The binder covers a surface formed by a β-strand, the neighbouring helices and their connecting loops on a polymerase nucleotidyl transferase domain-containing protein from Candidatus Daviesbacteria. Aromatic and aliphatic side chains lie among acidic ones here, and the binder, a nanobody, reaches them with all three of its CDR loops. All structures and binding effects described below come from computational prediction of the complex, not from measurement.

Target sequence: MGAETESRIDLARQATDLIVTYSRPQVRQVILFGSVARGQARPESDIDLCVVVPKWQDLEEGLLMERLREHLVVNRITVGPGAGEVHLHLFDELYLQQVAHEYMPELDEITLGVVAGIRKGRVLFG

Starting nanobody sequence: EVQLVESGGGLVQPGGSLRLSCAASGRSFRVYLMGWFRQAPGKGRELVASINPIDGDTYYPDSVEGRFTISRDNAKRMVYLQMNSLRAEDTAVYYCAATLGTSFSSPLAYWGQGTQVTVSS

Predicted complex (target, then binder):
Amino acid sequence: MGAETESRIDLARQATDLIVTYSRPQVRQVILFGSVARGQARPESDIDLCVVVPKWQDLEEGLLMERLREHLVVNRITVGPGAGEVHLHLFDELYLQQVAHEYMPELDEITLGVVAGIRKGRVLFG
Amino acid sequence: EVQLVESGGGLVQPGGSLRLSCAASGRSFRVYLMGWFRQAPGKGRELVASINPIDGDTYYPDSVEGRFTISRDNAKRMVYLQMNSLRAEDTAVYYCAATLGTSFSSPLAYWGQGTQVTVSS
């Protein structure tokens, strides 16, 4: 049974299309991770998207995140009442490369779960 | 999970200096993007400094660039904000923040309880 998972994957693909269309600078990848990517979505599950950009400084500007969230709302890309949310997690390429390869043994369980989840995530763009 | 505790706030005269400290818990500290935000009454939180865990690059908005300096000590799990040439408009509650990734807008971000800085003659 994957009705919850399939509907969330469809929303994740719609969100990805908007992200790629409206982001500046150019998005390099969008990676679905978390319970939805593992096929284990529940009614309360969030849709977790890792948005990969070329430089971290572009991620420090709150306008990118607010603009992307506004586009998702305007285009009704939501999981619905009482359900989880679409969560955007911005990472630059250098960060992912270094953390995923150099620092994995140092990470606590929660942090390791996120990094490993992104590495094994479902690439939706890029 | 990460807990962040700020200290070093207080009352200072215009033109003065103050150093804020943030003690972080958690063994993943070395890979966290660390930053300082501030919130003046009736305003939203604004980023005033961040330091990249991978290459050590720092970011400052124009309003504080040249006056504020962020640094980190991975061995002590400390983050600092040196604030120089303080102005009345720097008066705010200052928050330490930590996140995995490169954006504090993430649900993965952790926040301290804040420390008050008041710049007054």

Residues are numbered sequentially along each chain, not by an antibody scheme. Each variant is made from, and compared with, the parent sequence, meaning the best design up to that point.

## Variant 1: Ala109Ser

Binder Ala109, near the end of CDR3, has no lasting contact with the target. Changing it to serine is predicted to be helpful, and the variant becomes the parent sequence.

Ser109 does not engage the target either, and target His89 loses both a hydrogen bond from binder Ser106 and packing from binder Leu108. The contacts do not explain the gain.

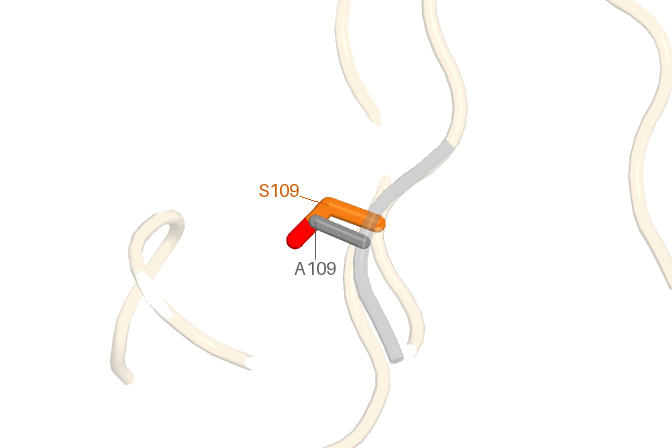
The Ala109Ser site, with no target residue near enough to draw; close-ups show the old side chain in gray, the new one in orange and target residues in blue. Dashes in these pictures mark polar contacts in a single prediction; the text follows the consensus of the predictions, so the two can differ.

## Variant 2: Leu33Arg

In CDR1, binder Leu33 rests against target Trp56. With arginine in its place, computed binding is about the same, and the parent sequence is retained.

Arg33 forms salt bridges with target Asp58 and Asp92. Elsewhere, binder Ser28 gains contact with target Leu107, while the backbone of binder Gly101 loses its hydrogen bond to target Tyr95. The new charge pairs may only repay the lost interactions and the cost of stripping water from charged groups.

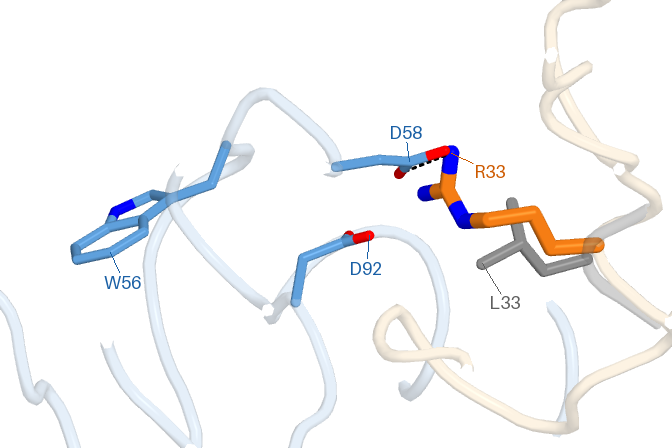
Leu33Arg with target Trp56, Asp58 and Asp92.

## Variant 3: Pro53Ser

Serine replaces binder Pro53, a CDR2 residue whose ring lies against target Tyr95. The variant is expected to be a much weaker binder and is set aside.

The prediction finds no reliable placement for it, so its contacts cannot be read. Proline probably supplies both a nonpolar surface for the tyrosine and a restraint on the loop backbone, and a small, flexible, polar residue offers neither.

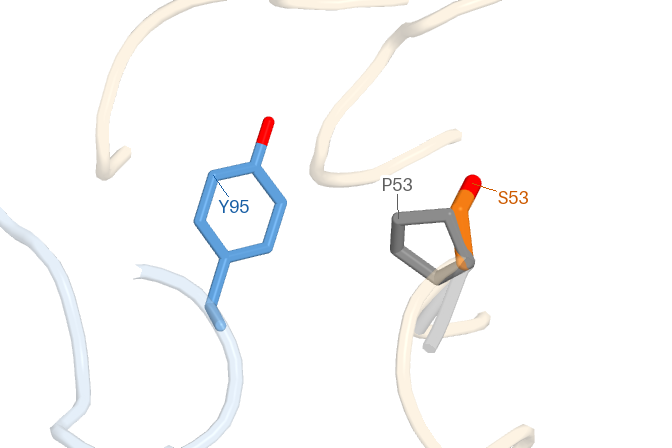
Pro53Ser laid onto the parent's pose, with target Tyr95.

## Variant 4: Met34Val

Binder Met34 in CDR1, which makes no consistent target contact, is changed to the shorter, β-branched valine. Computed binding goes up, and the change is carried forward.

Val34 also stays out of the interface, but binder Tyr32 now packs against target Thr111, and binder Ser105 gains a hydrogen bond to target Arg69. Position 34 usually faces the nanobody core, so the effect may be indirect, with altered internal packing adjusting how the loops sit.

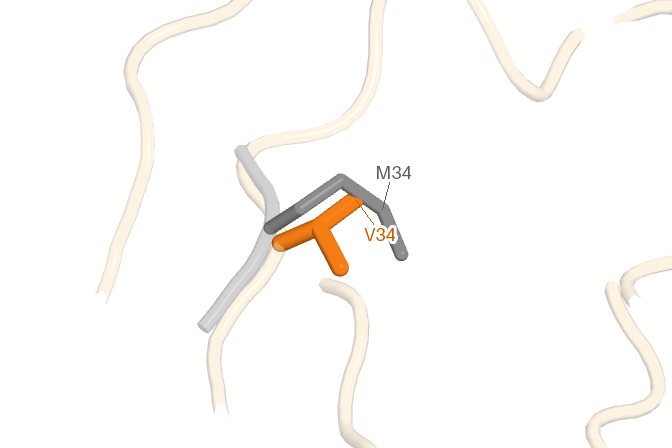
The Met34Val site, with no target residue close enough to be shown.

## Variant 5: Tyr32Trp

Binder Tyr32 in CDR1 both hydrogen-bonds to target Thr111 and packs against it. When it is changed to tryptophan, the predicted effect is strongly negative, and the parent sequence keeps tyrosine.

No dependable binding arrangement emerges for this variant. A plausible reading is that the space beside target Thr111 accommodates a single ring but not the broader indole.

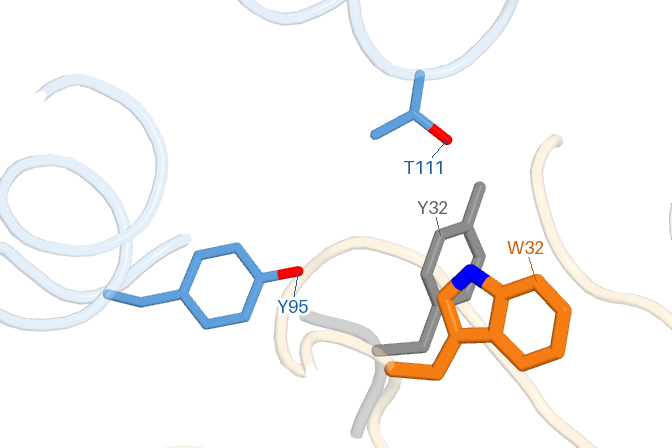
Tyr32Trp with target Tyr95 and Thr111.

## Variant 6: Asp57Lys

This change reverses the charge of binder Asp57, a CDR2 residue without a persistent target contact in the parent sequence. It is predicted to be harmless but brings no advantage, and it is not adopted.

Lys57 lies against target Trp56. Binder Ser50 gains a hydrogen bond to target Asp58, and binder Ile54 and Thr102 pick up packing with target Tyr103 and Tyr95, respectively. The position seems peripheral enough to accept either charge, and the added contacts do not translate into better computed binding.

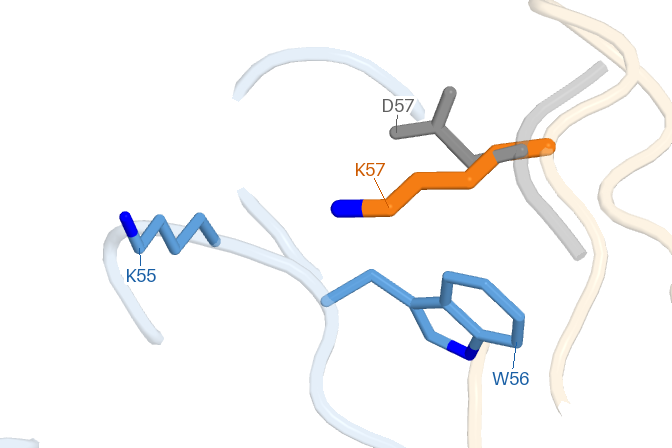
Asp57Lys with target Lys55 and Trp56.

## Variant 7: Tyr32Phe

Phenylalanine removes the hydroxyl of binder Tyr32, the residue that hydrogen-bonds to and packs against target Thr111. The variant comes out level in the prediction, so the parent sequence stands.

Phe32 only grazes target Tyr95 and Thr111, and binder Ser105 loses its hydrogen bond to target Arg69. In exchange, binder Arg30 and Ile54 pack against target Glu106 and Tyr103, respectively, and binder Asp55 forms a salt bridge with target Lys55. The hydroxyl appears dispensable when ring size is preserved, although these gains may mask a cost.

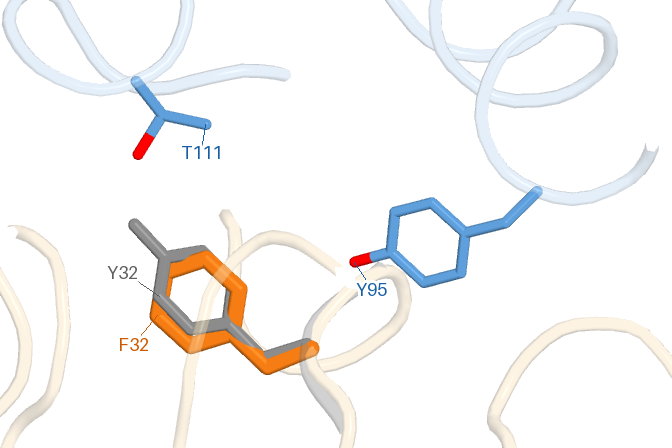
Tyr32Phe with target Tyr95 and Thr111.

## Variant 8: Tyr32Gly

Here glycine removes the whole side chain with which binder Tyr32 meets target Thr111. Computed binding goes down sharply, and the change is dropped.

The nanobody can no longer be placed on the target with confidence. Taken together, the changes at this position suggest that a six-membered aromatic ring fills a space of limited size and supports CDR1. Tryptophan would overfill it, whereas glycine would leave it empty and loosen the backbone.

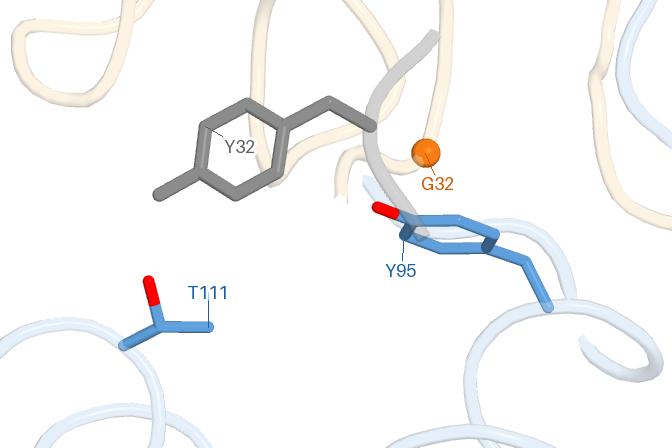
Tyr32Gly laid onto the parent's pose, with target Tyr95 and Thr111.

## Variant 9: Tyr59Phe

Binder Tyr59, at the end of CDR2, sits against target Asp58 and Leu59. The predicted effect of changing it to phenylalanine is neutral, and tyrosine stays in the parent sequence.

Phe59 touches the same residues, while binder Ile54 gains contact with target Tyr103 and binder Thr102 with target Tyr95. The ring probably does the packing here, with little contribution from the hydroxyl.

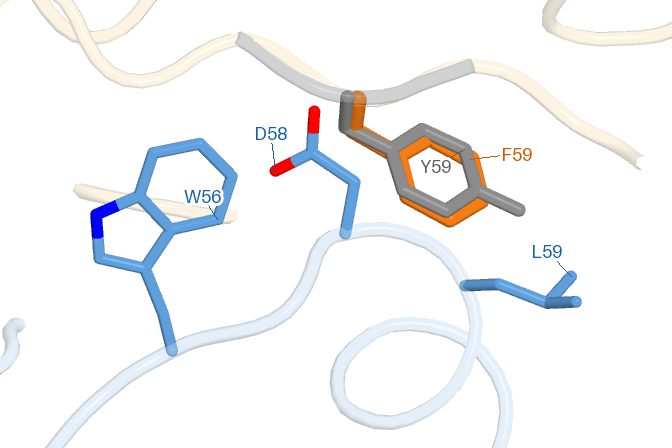
Tyr59Phe with target Trp56, Asp58 and Leu59.

## Variant 10: Leu100Ile

Binder Leu100 in CDR3 nestles among target Phe91, Tyr95, Thr111 and Val114. Exchanging it for its isomer isoleucine is predicted to be very harmful, and leucine is kept.

The modelled complex is too uncertain to assign new contacts. Because the two side chains are similarly hydrophobic, shape is the likely cause. Isoleucine branches next to the backbone, which may crowd the loop or keep the side chain from seating in this largely nonpolar patch.

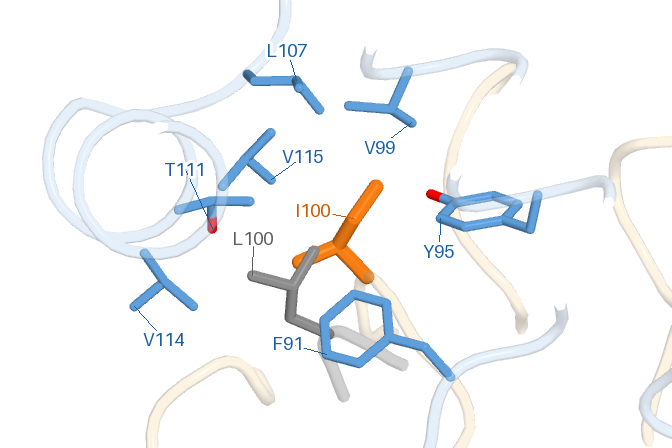
Leu100Ile with target Phe91, Tyr95, Val99, Leu107, Thr111, Val114 and Val115.

## Variant 11: Asn52Ala

Alanine replaces binder Asn52, a CDR2 residue that only brushes target Trp56 and Asp92. The variant comes out behind in the prediction and is not pursued.

Ala52 has no stable target contact. Binder Leu100 loses its packing against target Tyr95, although binder Ile54 gains contact with target Tyr103. The asparagine amide may help organize the neighbouring loops, giving it more importance than its light contacts suggest.

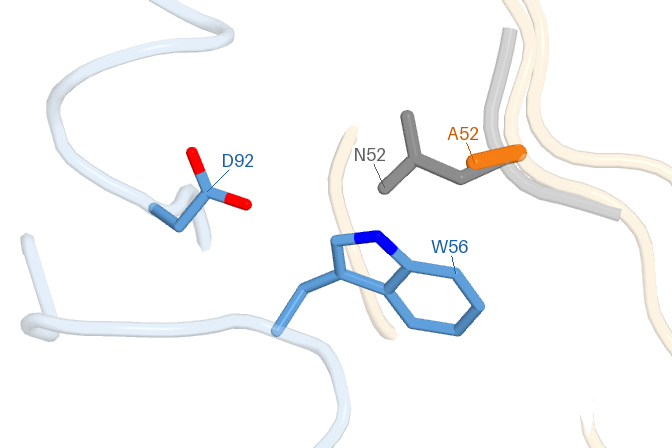
Asn52Ala with target Trp56 and Asp92.

## Variant 12: Thr102Asp

Binder Thr102 in CDR3 touches target Trp56 and hydrogen-bonds to the backbone of target Leu90 through both its own backbone and its hydroxyl. With aspartate here, the nanobody is expected to be a far weaker binder, and the parent sequence is unchanged.

Asp102 keeps the backbone pairing and packs against target Trp56 and Leu90, but the side-chain hydrogen bond disappears. So do the bonds from binder Gly101 to target Tyr95 and from binder Ser105 to target Arg69. A carboxylate cannot replace a hydroxyl as a donor, and burying its charge near the strand and target Asp92 is probably costly.

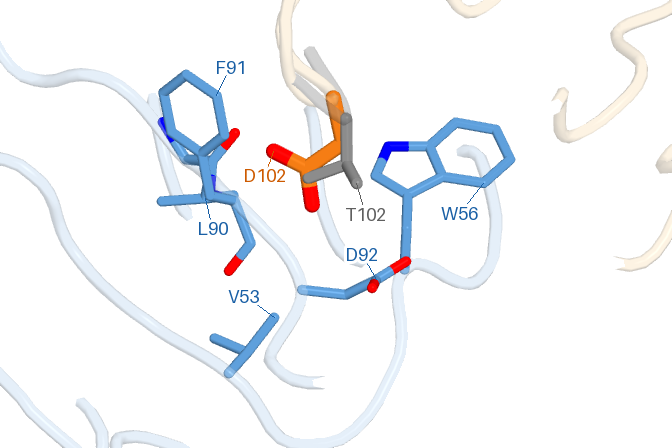
Thr102Asp with target Val53, Trp56, Leu90, Phe91 and Asp92.

## Variant 13: Ile54Phe

Binder Ile54 in CDR2 lies on a target helix, against Leu94, Tyr95 and Gln98. The phenylalanine variant is expected to be a stronger binder and becomes the parent sequence.

Phe54 keeps target Tyr95 and Gln98, gives up Leu94 and reaches Val99 and Glu102. Binder Asp55 gains a salt bridge with target Lys55, and binder Thr102 shifts its packing from target Trp56 to Tyr95. The larger, flat ring probably covers this helical face better, extending to the next turn.

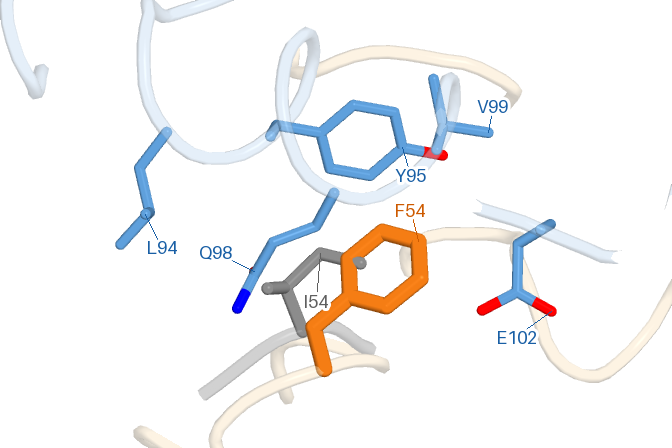
Ile54Phe with target Leu94, Tyr95, Gln98, Val99 and Glu102.

## Variant 14: Ser106Ala

Binder Ser106 in CDR3 makes glancing contact with target Met65, Arg69, Leu88, His89 and Leu90. On changing it to alanine, computed binding goes down, so serine is retained.

Ala106 keeps only a faint contact with target Arg69, while binder Thr102 regains packing against target Trp56. The hydroxyl may suit this partly polar site or steady the loop, but no persistent bond accounts for the difference.

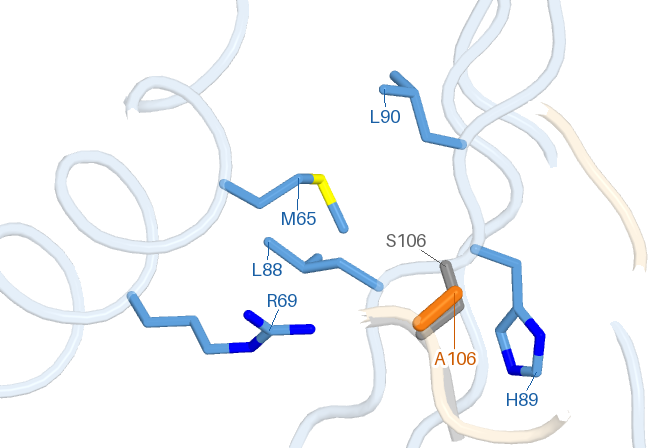
Ser106Ala with target Met65, Arg69, Leu88, His89 and Leu90.

## Variant 15: Leu33Val

In the current parent sequence, binder Leu33 has only marginal contact with target Tyr95. Shortening it to valine leaves computed binding essentially unchanged, and the change is not taken up.

Val33 packs against target Tyr95, while binder Thr102 ceases to, so one contact may simply offset the other. Together with the arginine result, this suggests a tolerant position.

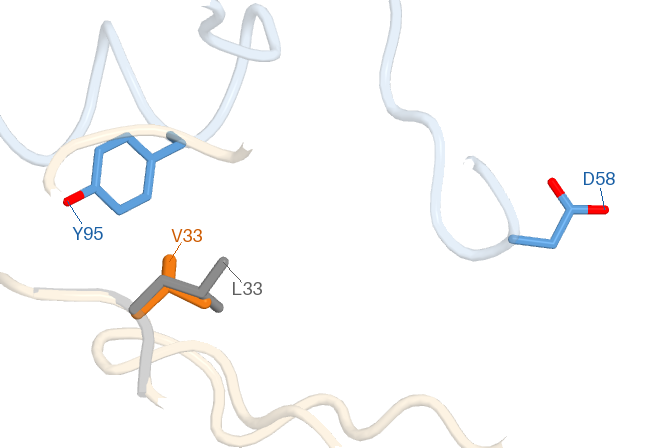
Leu33Val with target Asp58 and Tyr95.

## The resulting design

The best design overall is variant 13, which combines Met34Val, Ile54Phe and Ala109Ser. It comes out far ahead of the starting nanobody in the prediction, and its interface is modelled with moderate confidence.

Final sequence: EVQLVESGGGLVQPGGSLRLSCAASGRSFRVYLVGWFRQAPGKGRELVASINPFDGDTYYPDSVEGRFTISRDNAKRMVYLQMNSLRAEDTAVYYCAATLGTSFSSPLSYWGQGTQVTVSS

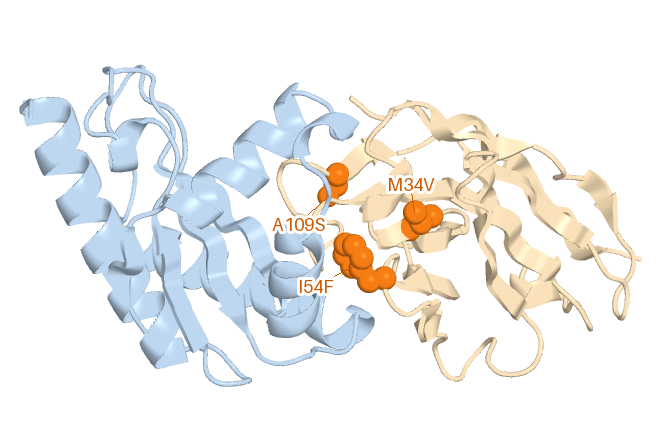
The whole final complex, with the target in pale blue, the binder in pale orange and the changed binder side chains Val34, Phe54 and Ser109 as orange spheres.

## What this target asks of a binder

The predictions favor closely fitted nonpolar side chains around target Tyr95 and Thr111. On the binder, these are leucine at 100, proline at 53, phenylalanine over isoleucine at 54, and tyrosine or phenylalanine at 32. Along the target strand, they favor threonine at binder position 102, whose backbone and hydroxyl both bond to the target backbone. They also favor keeping the binder's small polar Asn52 and Ser106, and choosing Val34 and Ser109, which presumably act indirectly. Binder Arg27, Ser28 and Arg30 meet the acidic stretch around target Glu106 and Asp108 in the model, but their importance is untested.

Binder positions 33, 57 and 59 accept the changes tried, with no computed gain even from added salt bridges. The changes most clearly disfavored in the binder are β-branching at 100, a negative charge at 102, serine in place of proline at 53, and enlarging or removing the ring at 32.